The target is a GntR family transcriptional regulator from Planctomycetia.

Target sequence: MFFTIDPGNGVPIYEQLVRQVKFAVAEGTLKSGQLIPSSRLLAQQLAINPNTINRAWQRLQSEGVLILIRGRGLAVTDSASSICAEARQSLIEQRLTNVLTEALQSGLDQAEIMQMVSRLFQKLTPNIVTPSSDDVNSTPQLRPGHYLAES

Starting minibinder: PSEDEQFNRLMNKFREYMKEAMKKGGIEAIQKAMDKFIEEHGGKFAEDFNIMRNQFRAGPEDFLEYFLREYDLQ

Modelled complex:
Amino acid sequence: MFFTIDPGNGVPIYEQLVRQVKFAVAEGTLKSGQLIPSSRLLAQQLAINPNTINRAWQRLQSEGVLILIRGRGLAVTDSASSICAEARQSLIEQRLTNVLTEALQSGLDQAEIMQMVSRLFQKLTPNIVTPSSDDVNSTPQLRPGHYLAES
Amino acid sequence: PSEDEQFNRLMNKFREYMKEAMKKGGIEAIQKAMDKFIEEHGGKFAEDFNIMRNQFRAGPEDFLEYFLREYDLQ
């Protein structure tokens, strides 16, 4: 449930796994001392070769993000949070570059891409309540008033 | 073949080298098998196998326990 695989996006699967672990650590959903899934279990869940997962886990170990705990498996290190936070912006930029490159190669120009990005931001950000809709939850966010403003 | 498939195939060969070296026994035999494999077969994946070699050097018994369990050589 923590991992998603896209075999067709041009990024090797092991690298996708490395990135997802780093993001999870950087945002705090994987915490220091937490065990990562064994390659055998995760390979069954994702229907991929366990060698691919082991490659990802070995790379994360070499970067200091994971450490072997004898008899238990691989755990997130105490230093992982700082390591992954420094890499987060670079990883986001890398993903964005890949998507933009594909869009340009498919024939979209910059103006078309920027319109698409604008639409996606509108989809991804919480909408301001529309002026004709009063379907507002009875327990608004802890900052009173500003979630009940009209759009 | 994909890079993941290329690595996975080469990893299967590495596991056979390790299995044979473990039959001979001793840390030196395993280290020598890793060195030879990386030189002869590592190619573009040499860094990946060097990671495992460094882990073995740092803690041979811990690495071998992990390697046998996770790479299905039990």

Nothing here comes from a measurement: every structure and every effect on binding is a computed prediction.

Met11Phe + Ile51Met is predicted to strengthen binding. In the binder's first helix, Phe11 rests against target Asn51 as methionine did, but with a broader, more rigid surface. In the third helix, Met51 keeps target Ser62 and trades Gln58 for Arg59. Either substitution could explain the gain, and both enter the running best.

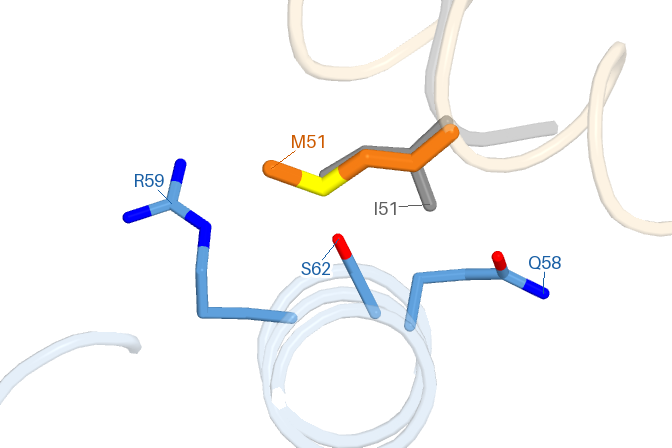
Ile51Met near target Gln58, Arg59 and Ser62, with the old side chain gray, the new one orange and target residues blue. In every panel, a dashed line is a polar contact in that particular model; the discussion ignores those that don't recur across predictions.

Phe11Ser + Asn12Gln + Glu65Gln + Glu70Leu is predicted to bind far worse. Ser11 offers target Asn51 less surface, Gln12 loses the hydrogen bond to it, and position 65 stays peripheral. In the binder's fourth helix, Glu70 hydrogen-bonded to the side chain and backbone of target Ser39. Leucine cannot do this and lies against Asn54 instead, so lost polar contacts probably contribute.

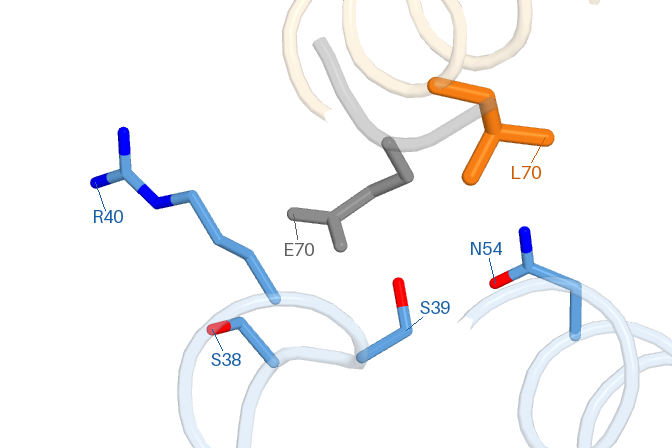
Glu70Leu with target Ser38, Ser39, Arg40 and Asn54.

Met51Leu + Gln55Asn + Asp62Asn + Tyr66His is a much poorer predicted binder, with no reliable placement on the target. The substitutions remove the charge that paired with target Arg70 and shrink the ring covering target Leu68 and Leu74, but there are no new contacts from which to judge them.

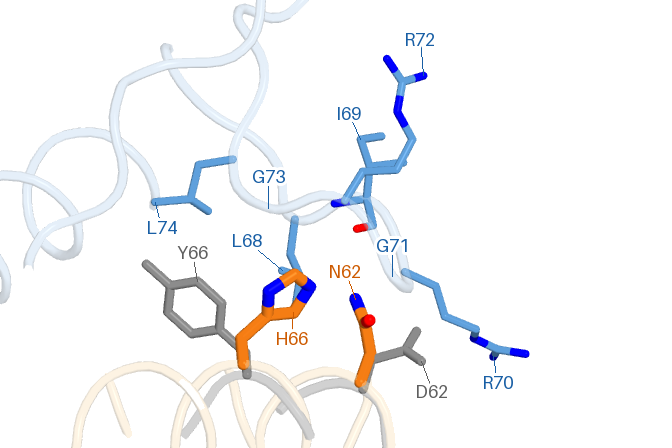
Tyr66His and Asp62Asn, laid onto the earlier pose, beside target Leu68 through Leu74.

Met52Gln + Gln55Asn weakens predicted binding sharply and also leaves the binding geometry uncertain. These third-helix positions had packed against target Gln58 and Gln61, respectively. One becomes more polar and the other shorter, though the old contacts alone do not explain so large a loss.

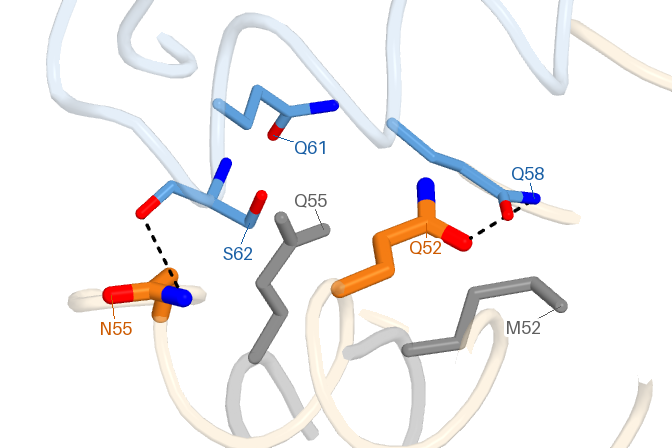
Met52Gln and Gln55Asn with target Gln58, Gln61 and Ser62.

Arg69Glu + Glu70Asp comes out behind in the prediction. Binder Arg69 touched target Gly71 and hydrogen-bonded through its backbone to Arg40, whereas Glu69 makes no lasting contact. The shorter Asp70 keeps a hydrogen bond to target Ser39 but misses its backbone. Either loss could matter.

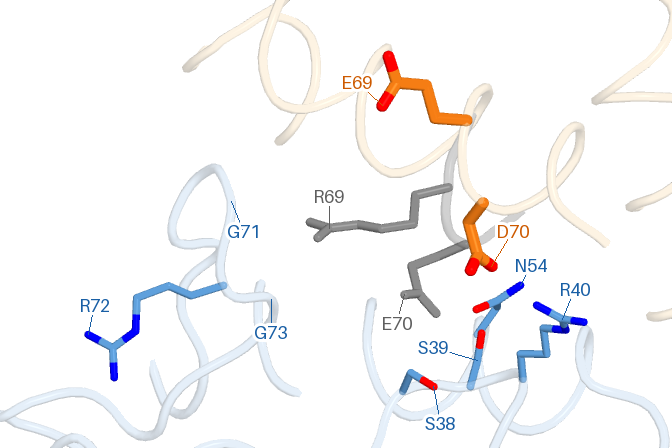
Glu70Asp and Arg69Glu near target Ser38 to Arg40, Asn54 and Gly71 to Gly73.

With Asp48Glu + Glu70Val, predicted binding is far weaker. Glu48, in the third helix, preserves the salt bridges to target Arg55 and Arg59. Val70 only grazes target Ser39 and Asn54, and its side chain cannot hydrogen-bond, making it the likelier cause.

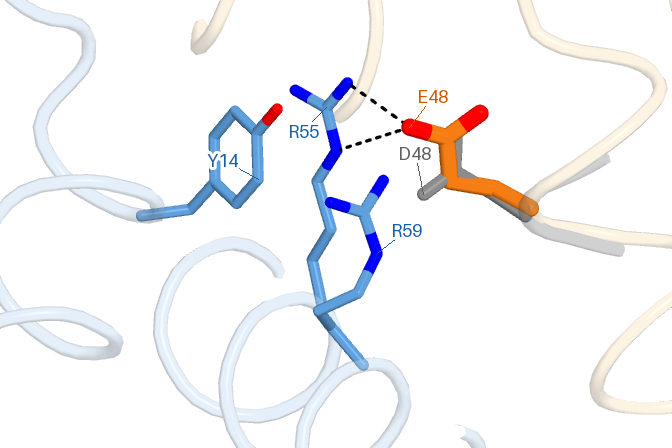
Asp48Glu with target Tyr14, Arg55 and Arg59.

Asn12Trp + Glu65Asp falls far behind in the prediction, and the model cannot dock it convincingly. Binder Glu65 only brushed target Gly71, while Asn12 hydrogen-bonded to target Asn51. A bulky indole may fit poorly at that small polar contact, although this mutant does not isolate it.

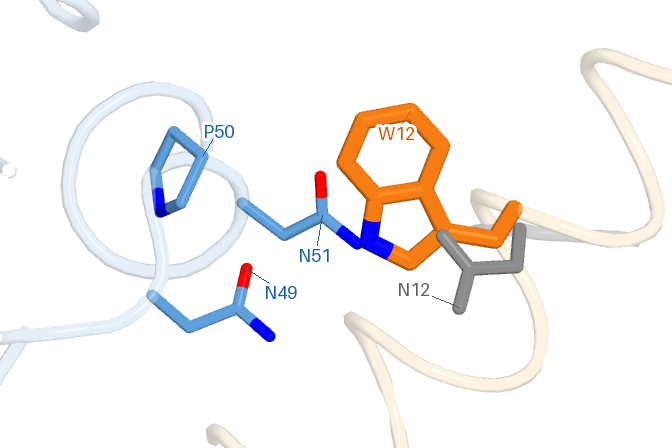
Asn12Trp, laid onto the earlier pose, near target Asn49, Pro50 and Asn51.

Glu3Asn + Arg69Tyr is predicted to weaken binding greatly. Near the binder's N-terminus, Asn3 touches target Pro12 but replaces a salt bridge to Arg55 with a hydrogen bond. Tyr69 gives up the contacts with target Arg40 and Gly71, and binder Asp48 stops packing on Arg55. A looser hold on that arginine may be part of the cost.

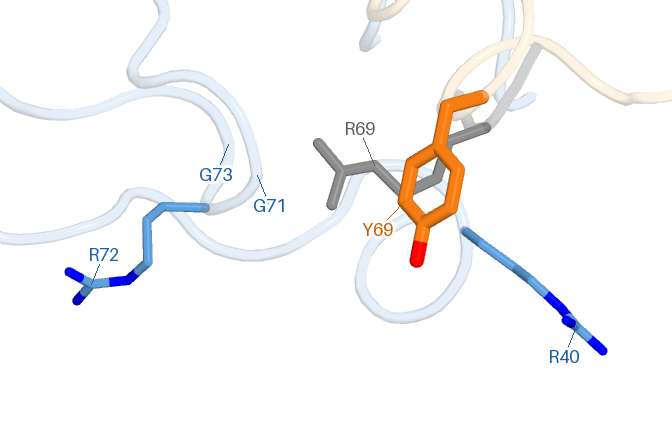
Arg69Tyr with target Arg40, Gly71, Arg72 and Gly73.

Arg15Lys + Met51Ile + Gln55Asn + Asp62Ala is a better predicted binder. Lys15, in the first helix, hydrogen-bonds to target Asn51, which arginine hardly reached. Position 51 returns to isoleucine, against target Gln58 and Ser62. Asn55 keeps the packing on target Gln61 and adds hydrogen bonds to the side chain and backbone of Gln58.

In the fourth helix, Ala62 gives up the salt bridge to target Arg70 but packs against it and Leu68, so that charge pair appears dispensable here. Binder Glu65 and Tyr71 also gain hydrogen bonds to the backbones of target Gly71 and Asn54, respectively. The credit cannot be divided, and all four substitutions join Phe11 in the running best.

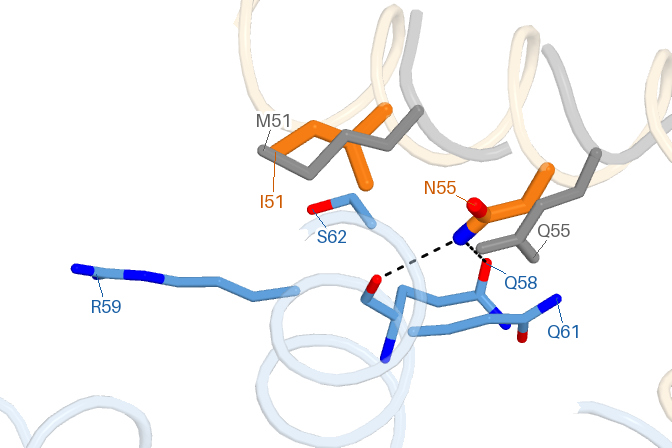
Met51Ile and Gln55Asn with target Gln58, Arg59, Gln61 and Ser62.

Asp48Glu + Glu61Gln + Glu65Ile + Tyr66His is predicted to bind much worse. Glu48 pairs with target Arg55 and Arg59, and position 61 remains marginal. Ile65 leans on target Arg70 but loses the bond to Gly71, while His66 keeps Leu68 without reaching Gly73 or Leu74. Binder Tyr71 loses hydrogen bonds too, suggesting that the fourth helix sits less well.

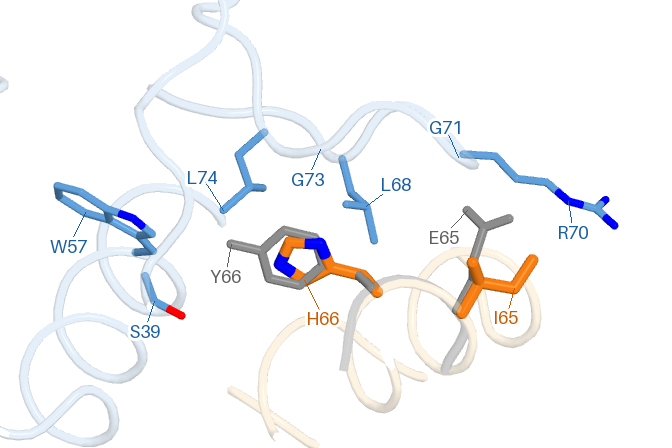
Tyr66His and Glu65Ile among target Ser39, Trp57, Leu68, Arg70, Gly71, Gly73 and Leu74.

For Glu3Asn + Asn12Gln + Phe45Leu + Asp48Asn, the prediction is far weaker binding, with no trustworthy arrangement of the complex. Three substitutions affect partners of target Arg55: both acids that formed salt bridges with it, and the loop phenylalanine that packed against it. Removing these together plausibly hurts, though position 12, at target Asn51, changes as well.

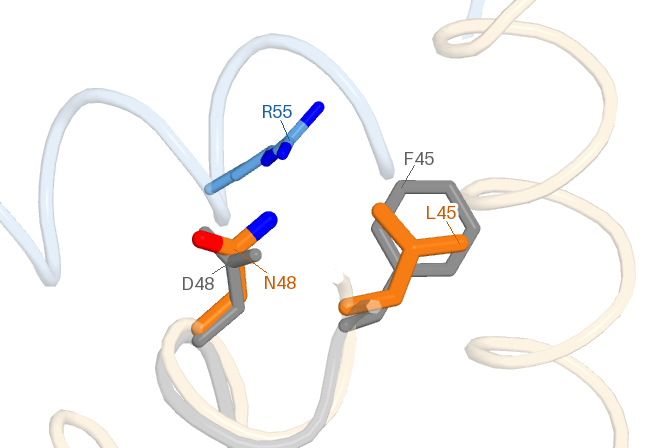
Asp48Asn and Phe45Leu, laid onto the earlier pose, around target Arg55.

Phe11Met + Met52Phe + Asn55Gln + Arg69Leu comes out far behind in the prediction. Met11 keeps target Asn51 but loses Asn54, and Phe52 still packs on Gln58. Gln55 bonds to target Gln58 but misses its backbone and Gln61. Leu69 makes no steady contact, and binder Ala62 and Glu65 lose theirs. A new salt bridge from binder Asp72 to target Arg40 apparently cannot compensate.

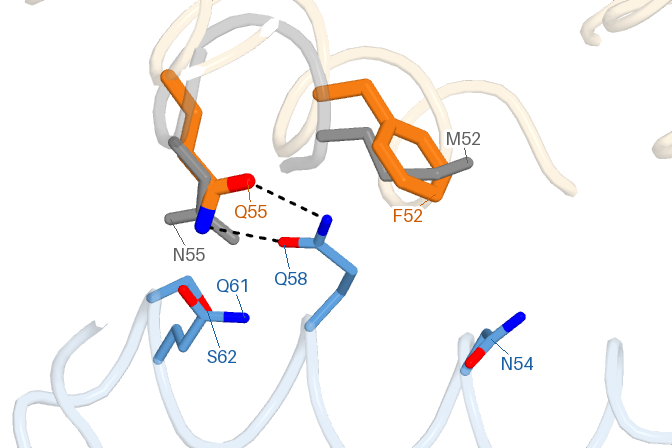
Asn55Gln and Met52Phe with target Asn54, Gln58, Gln61 and Ser62.

Phe45Met + Glu70Lys is a far poorer predicted binder and finds no dependable position on the target. Met45 removes a ring from beside target Arg55. Lys70 replaces a hydrogen-bond acceptor at target Ser38 and Ser39 with a positive charge near Arg40, which is probably unfavorable.

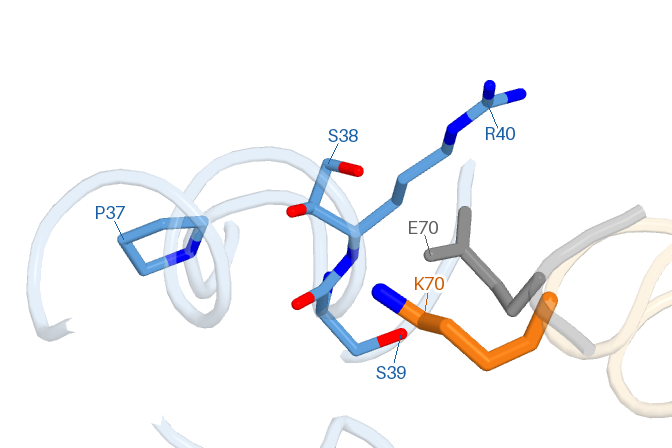
Glu70Lys, laid onto the earlier pose, near target Pro37, Ser38, Ser39 and Arg40.

Glu3Lys + Phe7Met + Lys15Asp + Glu70Asp is predicted to weaken binding markedly. Met7 still packs on target Arg55 and Asp15 still bonds to Asn51, but Lys3 loses the salt bridge to Arg55 and may be repelled. Asp70 leaves the target serines to pair with Arg40. Binder Asp4 and Asn8 also lose contacts, hinting at a less snug first helix.

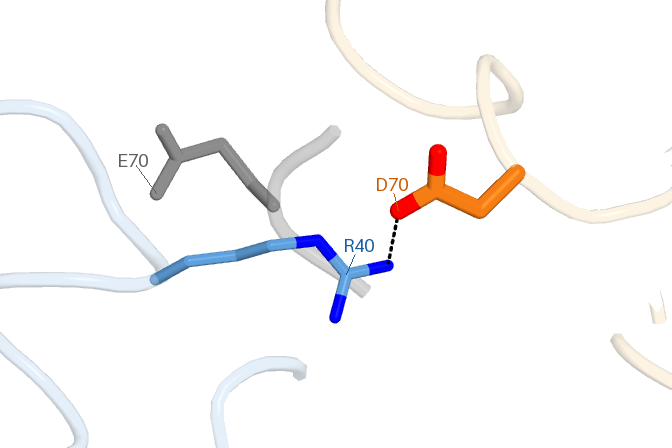
Glu70Asp beside target Arg40, with the old binder laid onto the new pose.

Met52Gln + Glu70Asp leaves predicted binding about the same. Gln52 keeps the packing on target Gln58 and adds a hydrogen bond to Asn54, perhaps offsetting Asp70, which only skims target Ser38 to Arg40. Gln52 and Asn55 are tolerated together here, although they fared badly earlier, so their effect seems to depend on the surrounding residues. Neither substitution is kept.

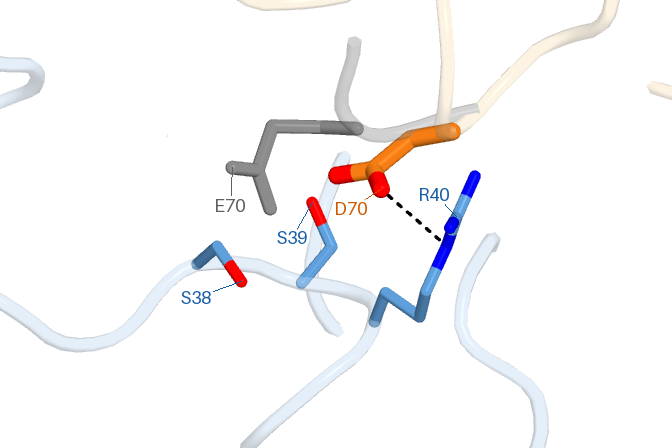
Glu70Asp with target Ser38, Ser39 and Arg40.

Tyr66Gln + Glu70Asp comes out roughly level in the prediction. Gln66 retains only target Leu68, and Asp70 keeps a hydrogen bond to Ser39. Binder Tyr71 shifts its hydrogen bonding to target Asn51, while the backbone of binder Arg69 bonds to Arg40. The ring at position 66 thus looks replaceable, and lost packing alone cannot explain the histidine mutants. The running best stays unchanged.

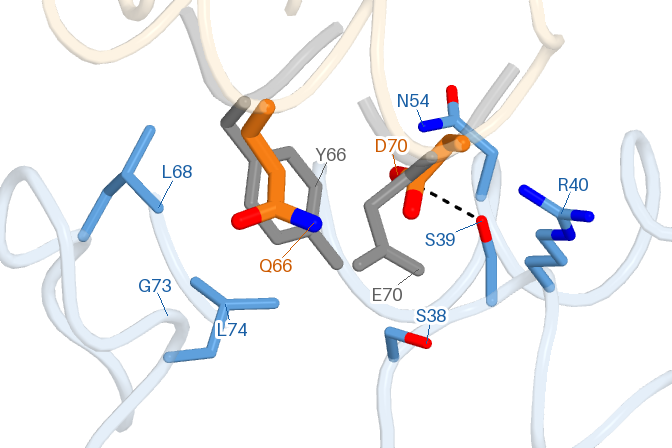
Glu70Asp and Tyr66Gln near target Ser38 to Arg40, Asn54, Leu68, Gly73 and Leu74.

The best design overall carries Met11Phe + Arg15Lys + Gln55Asn + Asp62Ala. It is predicted to bind better than the starting minibinder, with a confidently modelled interface.

Final sequence: PSEDEQFNRLFNKFKEYMKEAMKKGGIEAIQKAMDKFIEEHGGKFAEDFNIMRNNFRAGPEAFLEYFLREYDLQ

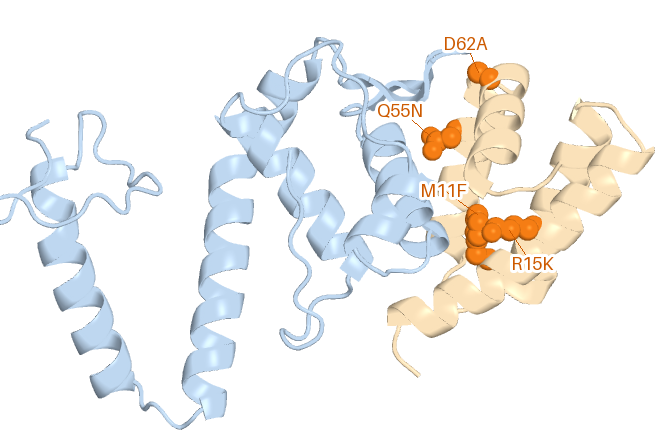
The whole final complex, with the target pale blue, the binder pale orange and side chains that differ from the start as orange spheres.

The predictions favor a binder that surrounds target Arg55 with acids at positions 3 and 48 and aromatic rings at 7 and 45. Target Asn51 is best met by Phe11 and the hydrogen-bonding Asn8, Asn12 and Lys15, with Asp4 nearby holding the backbone of target Ile13 and Tyr14. Around target Gln58, the favored combination is packing from Ile51 and Met52 with a short amide at 55.

On the fourth helix, the predictions favor a small Ala62 against target Leu68 and Arg70, Glu65 at the backbone of target Gly71, and Tyr71 at target Ser39 and Asn54. Position 66 accepts tyrosine or glutamine. Position 70 favors an acid facing target Ser39, preferably glutamate, though aspartate is sometimes tolerated.

They argue against hydrophobic or positive side chains at binder position 70, removing the acids around target Arg55, enlarging binder Asn12, histidine at 66 and replacing binder Arg69. Since every mutant combines substitutions, these preferences are inferences from recurring patterns.